Interviewer: This site mixes exposed aromatic and aliphatic side chains with lysines and acids, so a binder must cover greasy patches while accommodating charges. The target is an NadR/Ttd14 AAA domain-containing protein from unclassified Bacteroidota.

Target sequence: MFRIAIIGPESSGKSTLARFIEKEFDGYLVDEYAREYLLNFENPSKYSMEDLIEIAKVQFDKSTSIDSNKKICICDTEMLTMKIWAEDKFKYCPKKIETLFQNQKFDLYILCKPDIKWEFDILREDEDRRDYIFDIYKKYCNVFDFNYIEIKGDRKSRNNIIKKYLSN

Starting minibinder: QLSEEEMAEIVEAILRAEFGEDKVDEVLKLLNGDDGDDGDDVVKIASKEEKKLVREFIFRRNLLASAIIEYLKQQ

Predicted starting complex, target first:
């Protein structure tokens, strides 16, 4: 099974691209568990490192226990995402997440560029922060020698690029 | 009670003592300060040795932070 990871900052079009690949290539989609996990919180911004560890464990299990004859799986986030999240929020990555990161294997990482325009002026800092997070993903992909491509532009451009790349 | 920022400062100080000021400054430039390209399809090419140094630094940073947090939880 060819294993694809979709990575990038929030609001960079990861879920949209993941669903496109699922439909276009009849792939097995592994959705982001973190969204479901945090919806049960009164305040989704008030989570702990233990919550990140639980999210990471469930996400990893979902991506590694696939029982399917499909030729492609698409994981909407994975352990590099969890490592960066832990380091950004709490200033370190715990051993439990680091071990999962070291054990994950993907044939291709697709890094989504955060070029979607923000409309709220009060959230300008969030736009700059998305660029900062994108640069961290890119540096880690290079430092760890991951096979990755960057995807940018509008939905049609992104879909055309990935269709060409995966068809060859 | 130690804030995440205070912990990060302590960890960085220890890393500077262990790796040396020049190597830490080099790693931080590779992680934070690469302004040479726009990020489309070109990434600044780090040498094999530079990549290894960055990986060792990140691993050591995370290990030290984990140890500090665990020690403080037992107090």
């Amino acid at each position: 099974m060819f294993r694809i990871a979709i990575i990038g900052p929030e609001s960079s079009g990861k879920s949209t691209l993941a669903r496109f690949i699922e439909k276009e290539f009849d792939g097995y989609l592994v959705d982001e568990y973190a969204r479901e996990y945090l919806l049960n919180f009164e305040n989704p911004s008030k989570y702990s490192m233990e919550d990140l560890i639980e999210i990471a464990k469930v996400q990893f299990d979902k991506s590694t226990s696939i029982d399917s004859n499909k030729k492609i799986c698409i994981c909407d986030t994975e352990m590099l995402t969890m490592k960066i999240w832990a380091e950004d929020k709490f200033k370190y990555c715990p051993k439990k997440i680091e071990t999962l990161f070291q054990n994950q294997k993907f044939d291709l990482y697709i890094l989504c560029k955060p070029d979607i325009k923000w409309e709220f002026d009060i959230l300008r800092e969030d736009e700059d922060r998305r660029d900062y997070i994108f640069d961290i993903y890119k540096k880690y992909c290079n430092v760890f020698d991951f096979n990755y491509i960057e995807i940018k532009g509008d939905r049609k451009s992104r879909n055309n690029i990935i269709k060409k790349y995966l068809s060859n | 009670q130690l804030s995440e920022e205070e912990m990060a400062e302590i960890v960085e100080a220890i890393l500077r003592a262990e790796f040396g000021e020049d190597k830490v400054d080099e790693v931080l430039k590779l992680l934070n300060g690469d302004d040479g390209d726009d990020g489309d399809d070109v990434v600044k090419i780090a040498s094999k040795e530079e990549k290894k140094l960055v990986r060792e630094f990140i691993f050591r940073r995370n290990l030290l932070a984990s140890a500090i947090i665990e020690y403080l939880k037992q107090q």

How do they meet?

Designer: Every structure and binding outcome here is a computational prediction, with nothing measured. The binder's third helix lies along target Y92, Y140 and V143. Its first helix meets target F90 and K91, and its second reaches target K139.

Interviewer: Binder L30, in the second helix, grazes target K139. Should L30→I be considered a gain-of-binding variant?

Designer: No, predicted binding is neutral. Isoleucine also just brushes K139, though binder A8 loses contact with target K91. The starting design remains the parent, the best so far on which each variant is built.

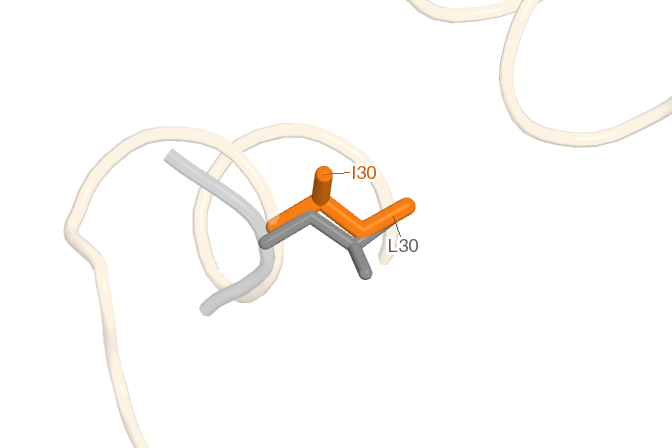
L30→I, with no target residue close enough to draw; close-ups show old side chains gray, new ones orange and target residues blue. Only one of the repeated predictions is pictured each time, with dashes for its possible hydrogen bonds; the text counts only contacts that most of the models share.

Interviewer: Binder R60, in the third helix, has no steady target contact. Is R60→G worse at binding than the parent?

Designer: Yes, it is predicted to be worse. Glycine touches nothing either. Binder F59 gains contacts, but binder R61 loses its salt bridge to target E87. Glycine may loosen the helix.

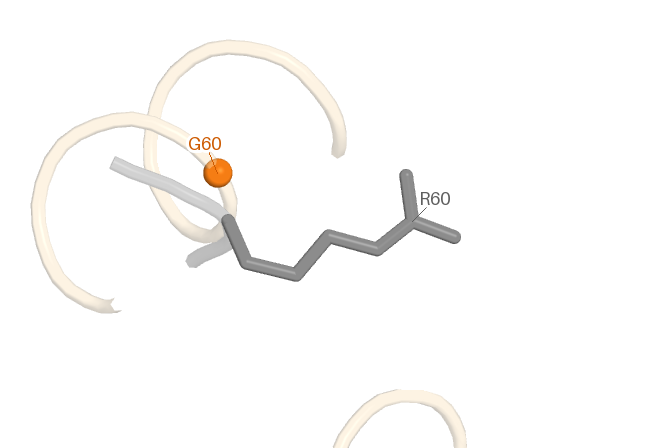
R60→G, with no target residue in range.

Interviewer: Binder D35 sits in a loop without a lasting contact. Does D35→E make the binder stickier?

Designer: No, about equally sticky in the model. Glutamate approaches the like charge of target D135. Target K139 gains a salt bridge with binder D41 but loses a hydrogen bond to the backbone of binder L31, and these may offset.

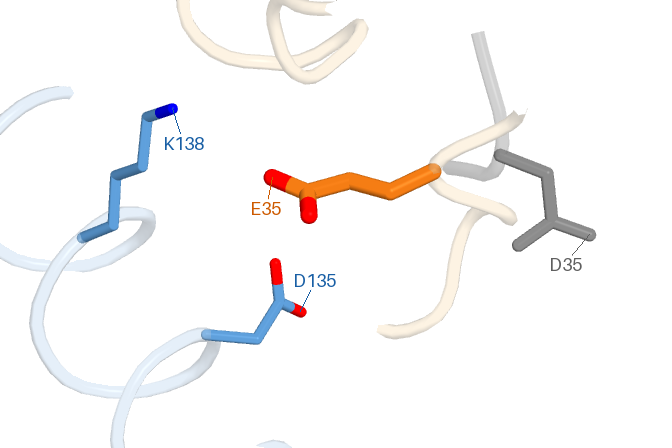
D35→E beside target D135 and K138.

Interviewer: Binder A8, in the first helix, rests against target K91. What is the expected outcome of A8→Q?

Designer: Probably greatly diminished binding. Glutamine finds no steady partner, the binder shifts, and contacts with target F90, V143 and E87 are lost. The position may have room only for something small.

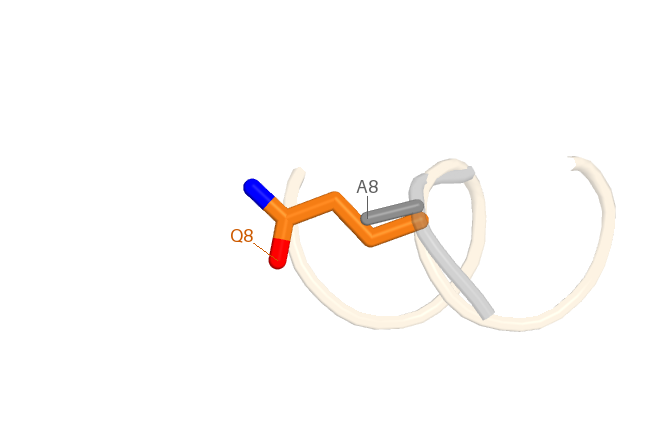
A8→Q, with no target residue nearby.

Interviewer: Binder I69, in the third helix, leans on target Y92. Would I69→Y count as a gain?

Designer: No, it is predicted to lose binding. The tyrosine makes no stable contact, the pose moves, and binder N62 also stops packing against Y92. The ring is probably too bulky here.

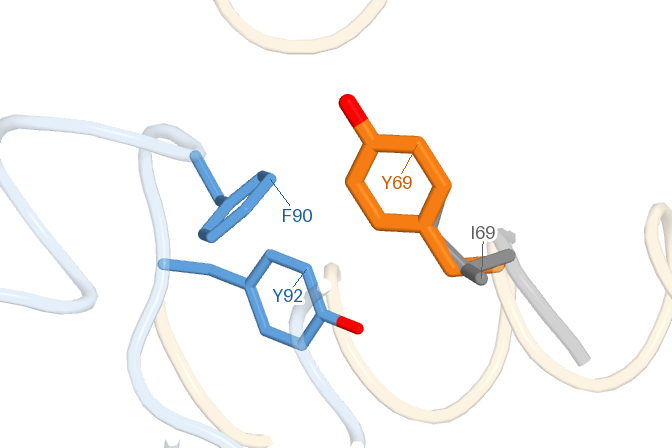
I69→Y near target F90 and Y92.

Interviewer: Now M7→R, F19→M, V43→M and I69→V together. Binder M7 touches target K91, F19 has no steady contact, loop residue V43 touches target N142, and I69 meets Y92. Is this worse than the parent?

Designer: No, it is predicted to be better, and becomes the parent. R7 hydrogen-bonds to the target's F90 backbone and lies against Y92, which V69 still touches. M43 covers both N142 and V143 on the target, while M19 stays out of contact. Wider coverage may help, but no single replacement can take the credit.

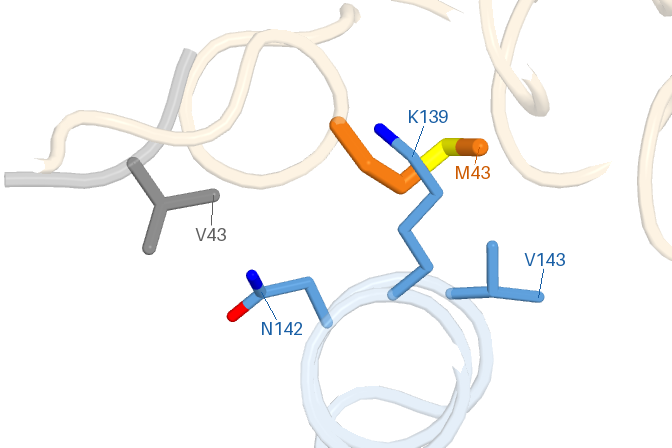
V43→M against target K139, N142 and V143.

Interviewer: Binder S66, in the third helix, touches target Y92. Does S66→E make it stickier?

Designer: Yes, it is modelled as stickier, and is carried forward. Glutamate keeps Y92, adds target P94 and hydrogen-bonds to the target's K95 backbone. Its length probably lets the carbons pack while the carboxylate reaches a backbone amide.

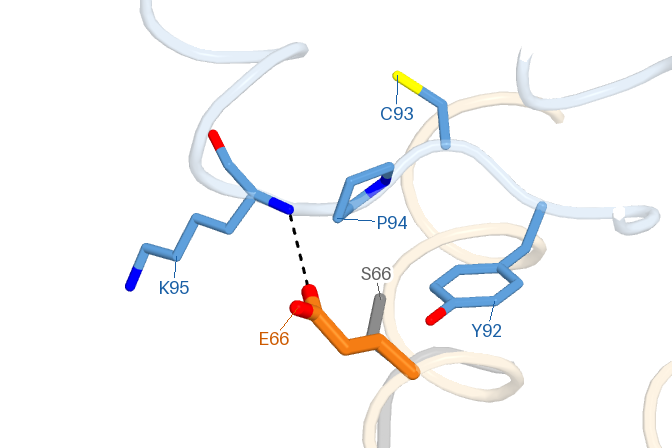
S66→E with target Y92, C93, P94 and K95.

Interviewer: Binder E4, in the first helix, lies against target F90 and K91. What should we expect from E4→D?

Designer: Probably unchanged binding, so the parent stays. Aspartate keeps both contacts, suggesting that the shorter acid suffices.

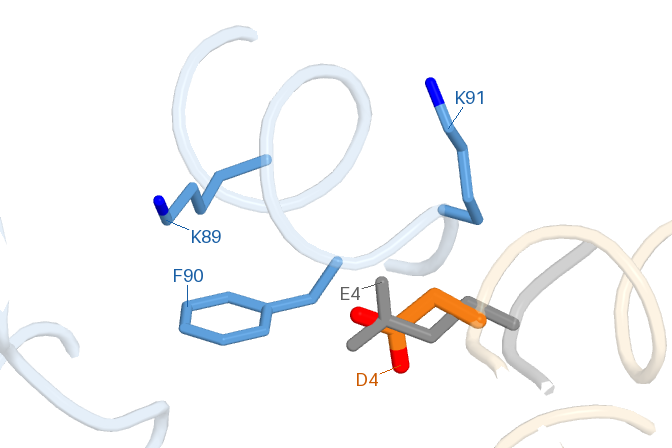
E4→D beside target K89, F90 and K91.

Interviewer: Take E5→K, I58→H, A65→S and V69→N. Binder E5 skims target K91, I58 packs against target Y140, and A65 and V69 sit on Y92. Does this variant gain binding?

Designer: No, the prediction is a large loss, with no reliable binding pose. Making three hydrophobic contacts polar could explain it, though their effects cannot be separated.

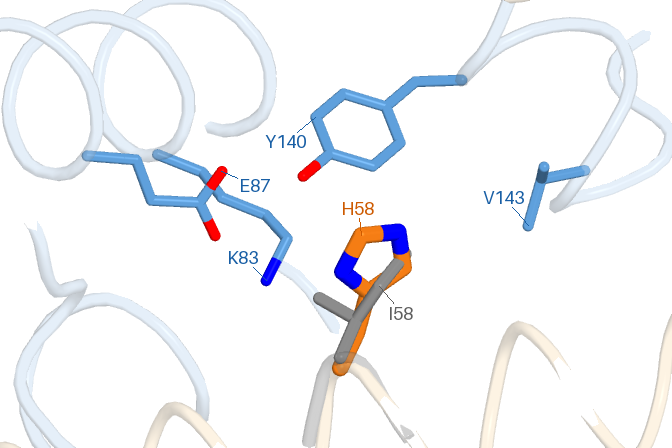
I58→H near target K83, E87, Y140 and V143.

Interviewer: Next come E4→T, L31→R, R55→F and F59→T. Binder E4 meets F90 and K91, and L31 grazes K139. Binder R55 hydrogen-bonds to the target's V143 backbone and packs against V143 and F144, while F59 touches target E98. Is binding worse?

Designer: Yes, far worse by prediction, and the binder has no clear placement. Phenylalanine cannot supply the hydrogen bond of arginine's side chain, which is one possible cause among several.

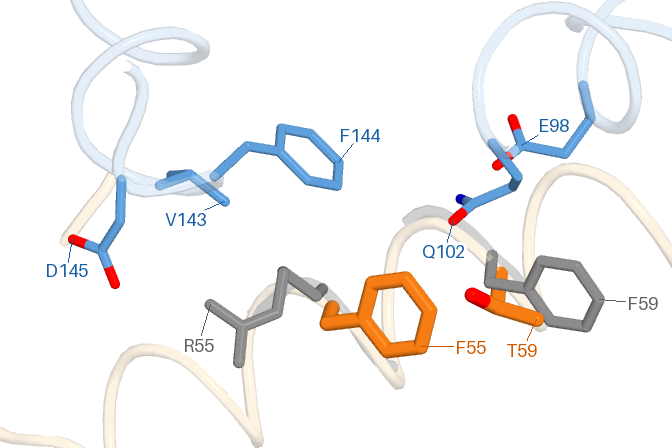
R55→F and F59→T near target E98, V143 and F144.

Interviewer: In the current parent, binder A8 has no steady target contact. Does A8→M add stickiness?

Designer: No, it is predicted to be much less sticky, with no dependable pose. Contacts alone don't explain that. Since both glutamine and methionine fare badly, size seems a likelier problem than polarity.

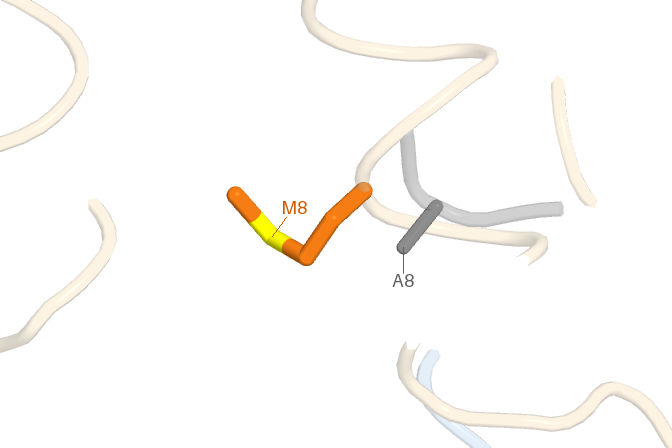
A8→M, with no target residue close by.

Interviewer: Binder K51, in the third helix, forms a salt bridge with target D145 and a hydrogen bond to the target's N142 backbone. What is expected of K51→L?

Designer: Probably much weaker binding, and no convincing pose emerges. Leucine can make neither interaction, so the lysine's charged tip likely anchors this end of the helix.

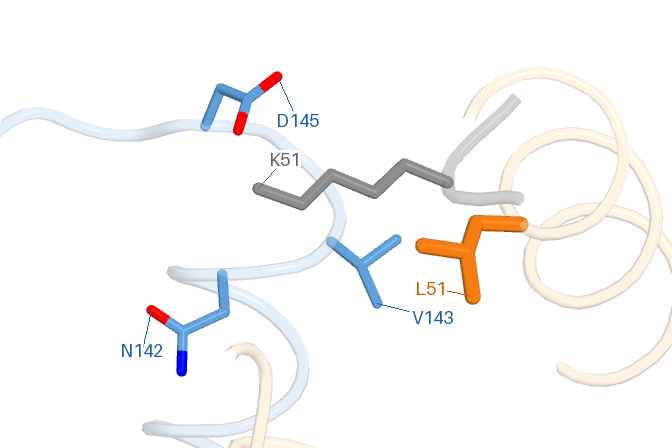
K51→L beside target N142, V143 and D145.

Interviewer: Back to binder D35, still without a steady partner. Is D35→N a gain-of-binding variant?

Designer: No, it is computed to be neutral. Asparagine settles against target D135, but that contact apparently adds little.

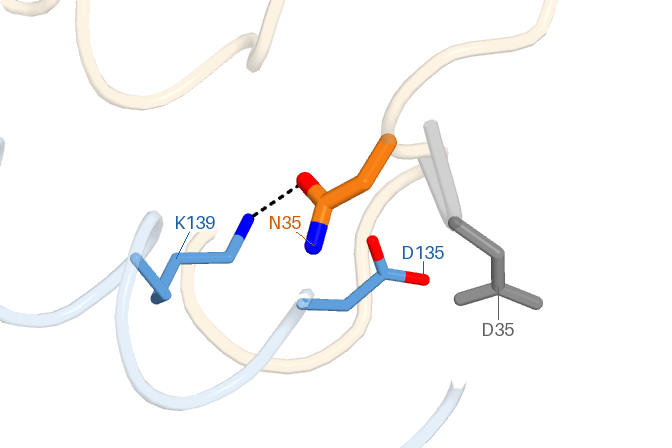
D35→N near target D135 and K139.

Interviewer: Consider E4→D, R7→M, G33→A and D41→S. Binder E4 touches F90 and K91, and R7 holds the F90 backbone and Y92. In the binder's loop, G33's backbone bonds to K139, while D41 salt-bridges K139 and hydrogen-bonds to N142. Is this worse than the parent?

Designer: No, the prediction is equivalent. D4 keeps only K91, which M7 merely brushes. A33 retains the backbone bond, and S41 keeps N142 but gives up K139. Neither the arginine nor that salt bridge appears essential in this combination.

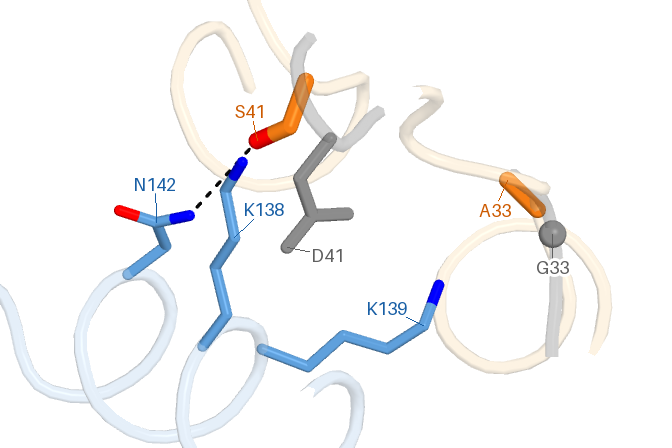
D41→S and G33→A near target K138, K139 and N142.

Interviewer: Does reversing the charge of the unengaged binder D35, with D35→K, make it stickier?

Designer: No, predicted stickiness is about the same. Lysine hardly reaches target D135, and binder G33 loses its bond to K139. This position seems indifferent to charge.

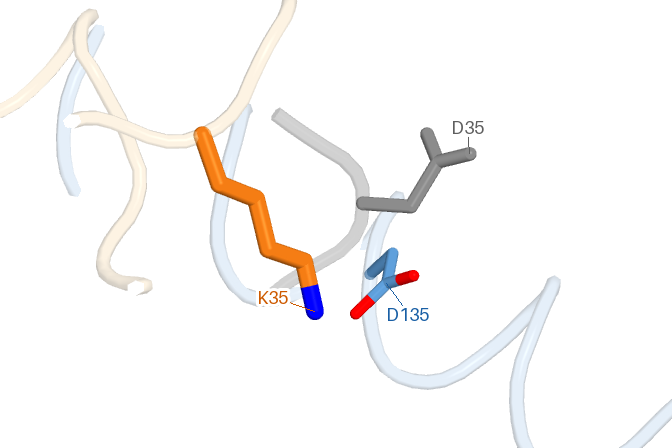
D35→K near target D135.

Interviewer: What is expected from R7→Y, M43→S, I58→N and F59→H? Binder R7 meets F90 and Y92, M43 covers K139, N142 and V143, I58 rests on Y140, and F59 touches E98.

Designer: Probably sharply diminished binding, without a trustworthy pose. Lost hydrophobic packing at binder positions 43 and 58 is plausible, but neither change is isolated.

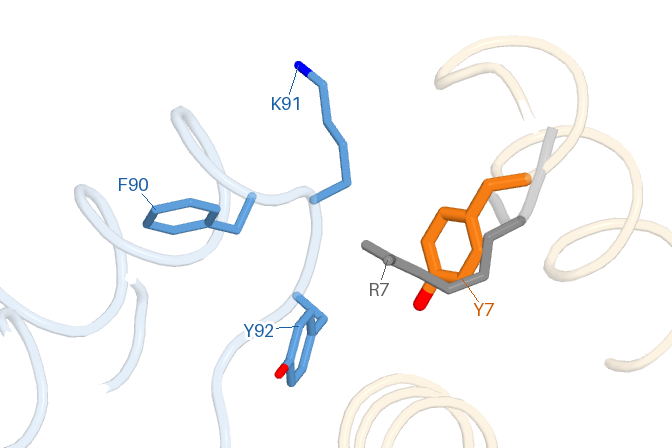
R7→Y beside target F90, K91 and Y92.

Interviewer: And E4→T, F59→Y, A65→F and E66→D? Binder E4 touches F90 and K91, F59 meets E98, A65 sits on Y92, and E66 spans Y92, P94 and the K95 backbone. Is binding gained?

Designer: No, it is predicted to fall steeply, leaving the pose uncertain. Phenylalanine might crowd Y92 and aspartate might fall short of K95, though the other replacements could contribute.

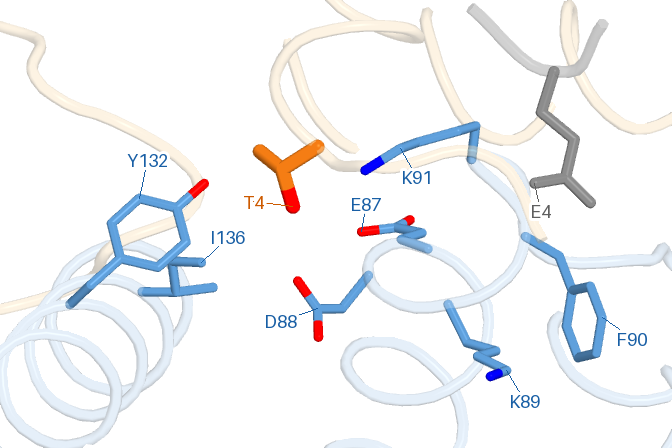
E4→T near target K89, F90 and K91.

Interviewer: Take R7→V, L31→E, I58→Q and E66→F. Binder R7 engages F90 and Y92, L31 skims K139, I58 lies on Y140, and E66 holds Y92, P94 and K95. Is this variant worse?

Designer: Yes, it is predicted to be far worse, and it docks differently. V7 has no steady contact, E31 grazes target K91, Q58 hydrogen-bonds to target Y132, and F66 lies against target E98, F101, Q102 and F144. These contacts apparently cannot replace the original arrangement.

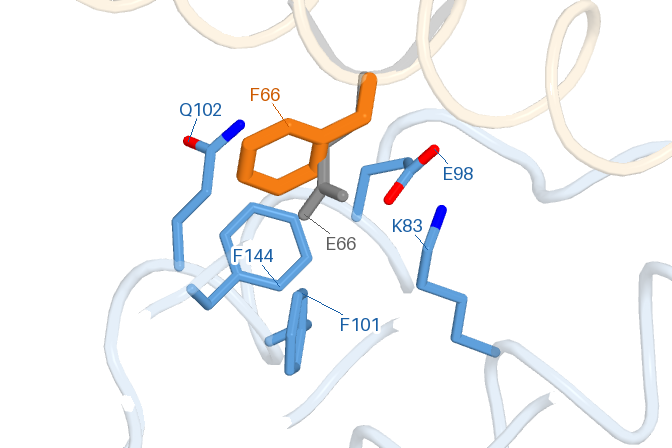
E66→F near target E98, F101, Q102 and F144.

Interviewer: Which design is best overall?

Designer: The one carrying M7→R, F19→M, V43→M, S66→E and I69→V. It has a confidently modelled interface and is predicted to bind far better than the start.

Its sequence: QLSEEERAEIVEAILRAEMGEDKVDEVLKLLNGDDGDDGDDVMKIASKEEKKLVREFIFRRNLLAEAIVEYLKQQ

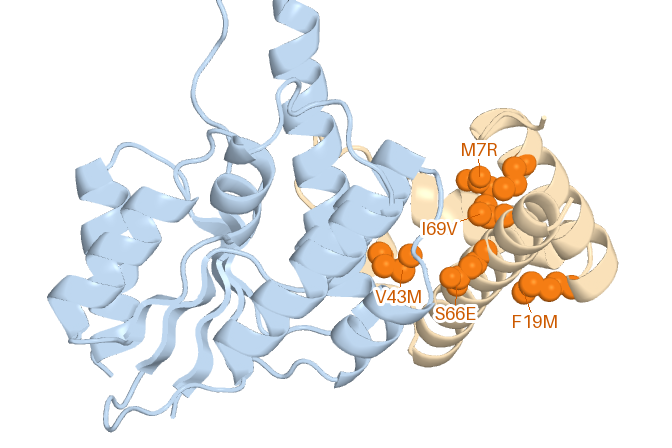
The final complex, with the target pale blue, the binder pale orange and side chains that differ from the start as orange spheres.

Interviewer: So what does this target want from a binder?

Designer: The predictions favor a third helix with polar anchors around hydrophobic packing. The best-supported anchors are binder K51, reaching target D145 and the N142 backbone, and binder E66, reaching the target's K95 backbone. Binder R55 and N62 add hydrogen bonds, although neither is tested alone.

For packing, they favor compact nonpolar residues at binder 65 and 69 against target Y92, with I58 on target Y140 and M43 over target V143, though much of that evidence comes from grouped replacements. Binder 4 accepts either acid, and 35 tolerates acid, amide or base. The changes to avoid are enlarging A8, putting tyrosine at 69 or glycine at 60, and trading K51's charge for a hydrophobic side chain.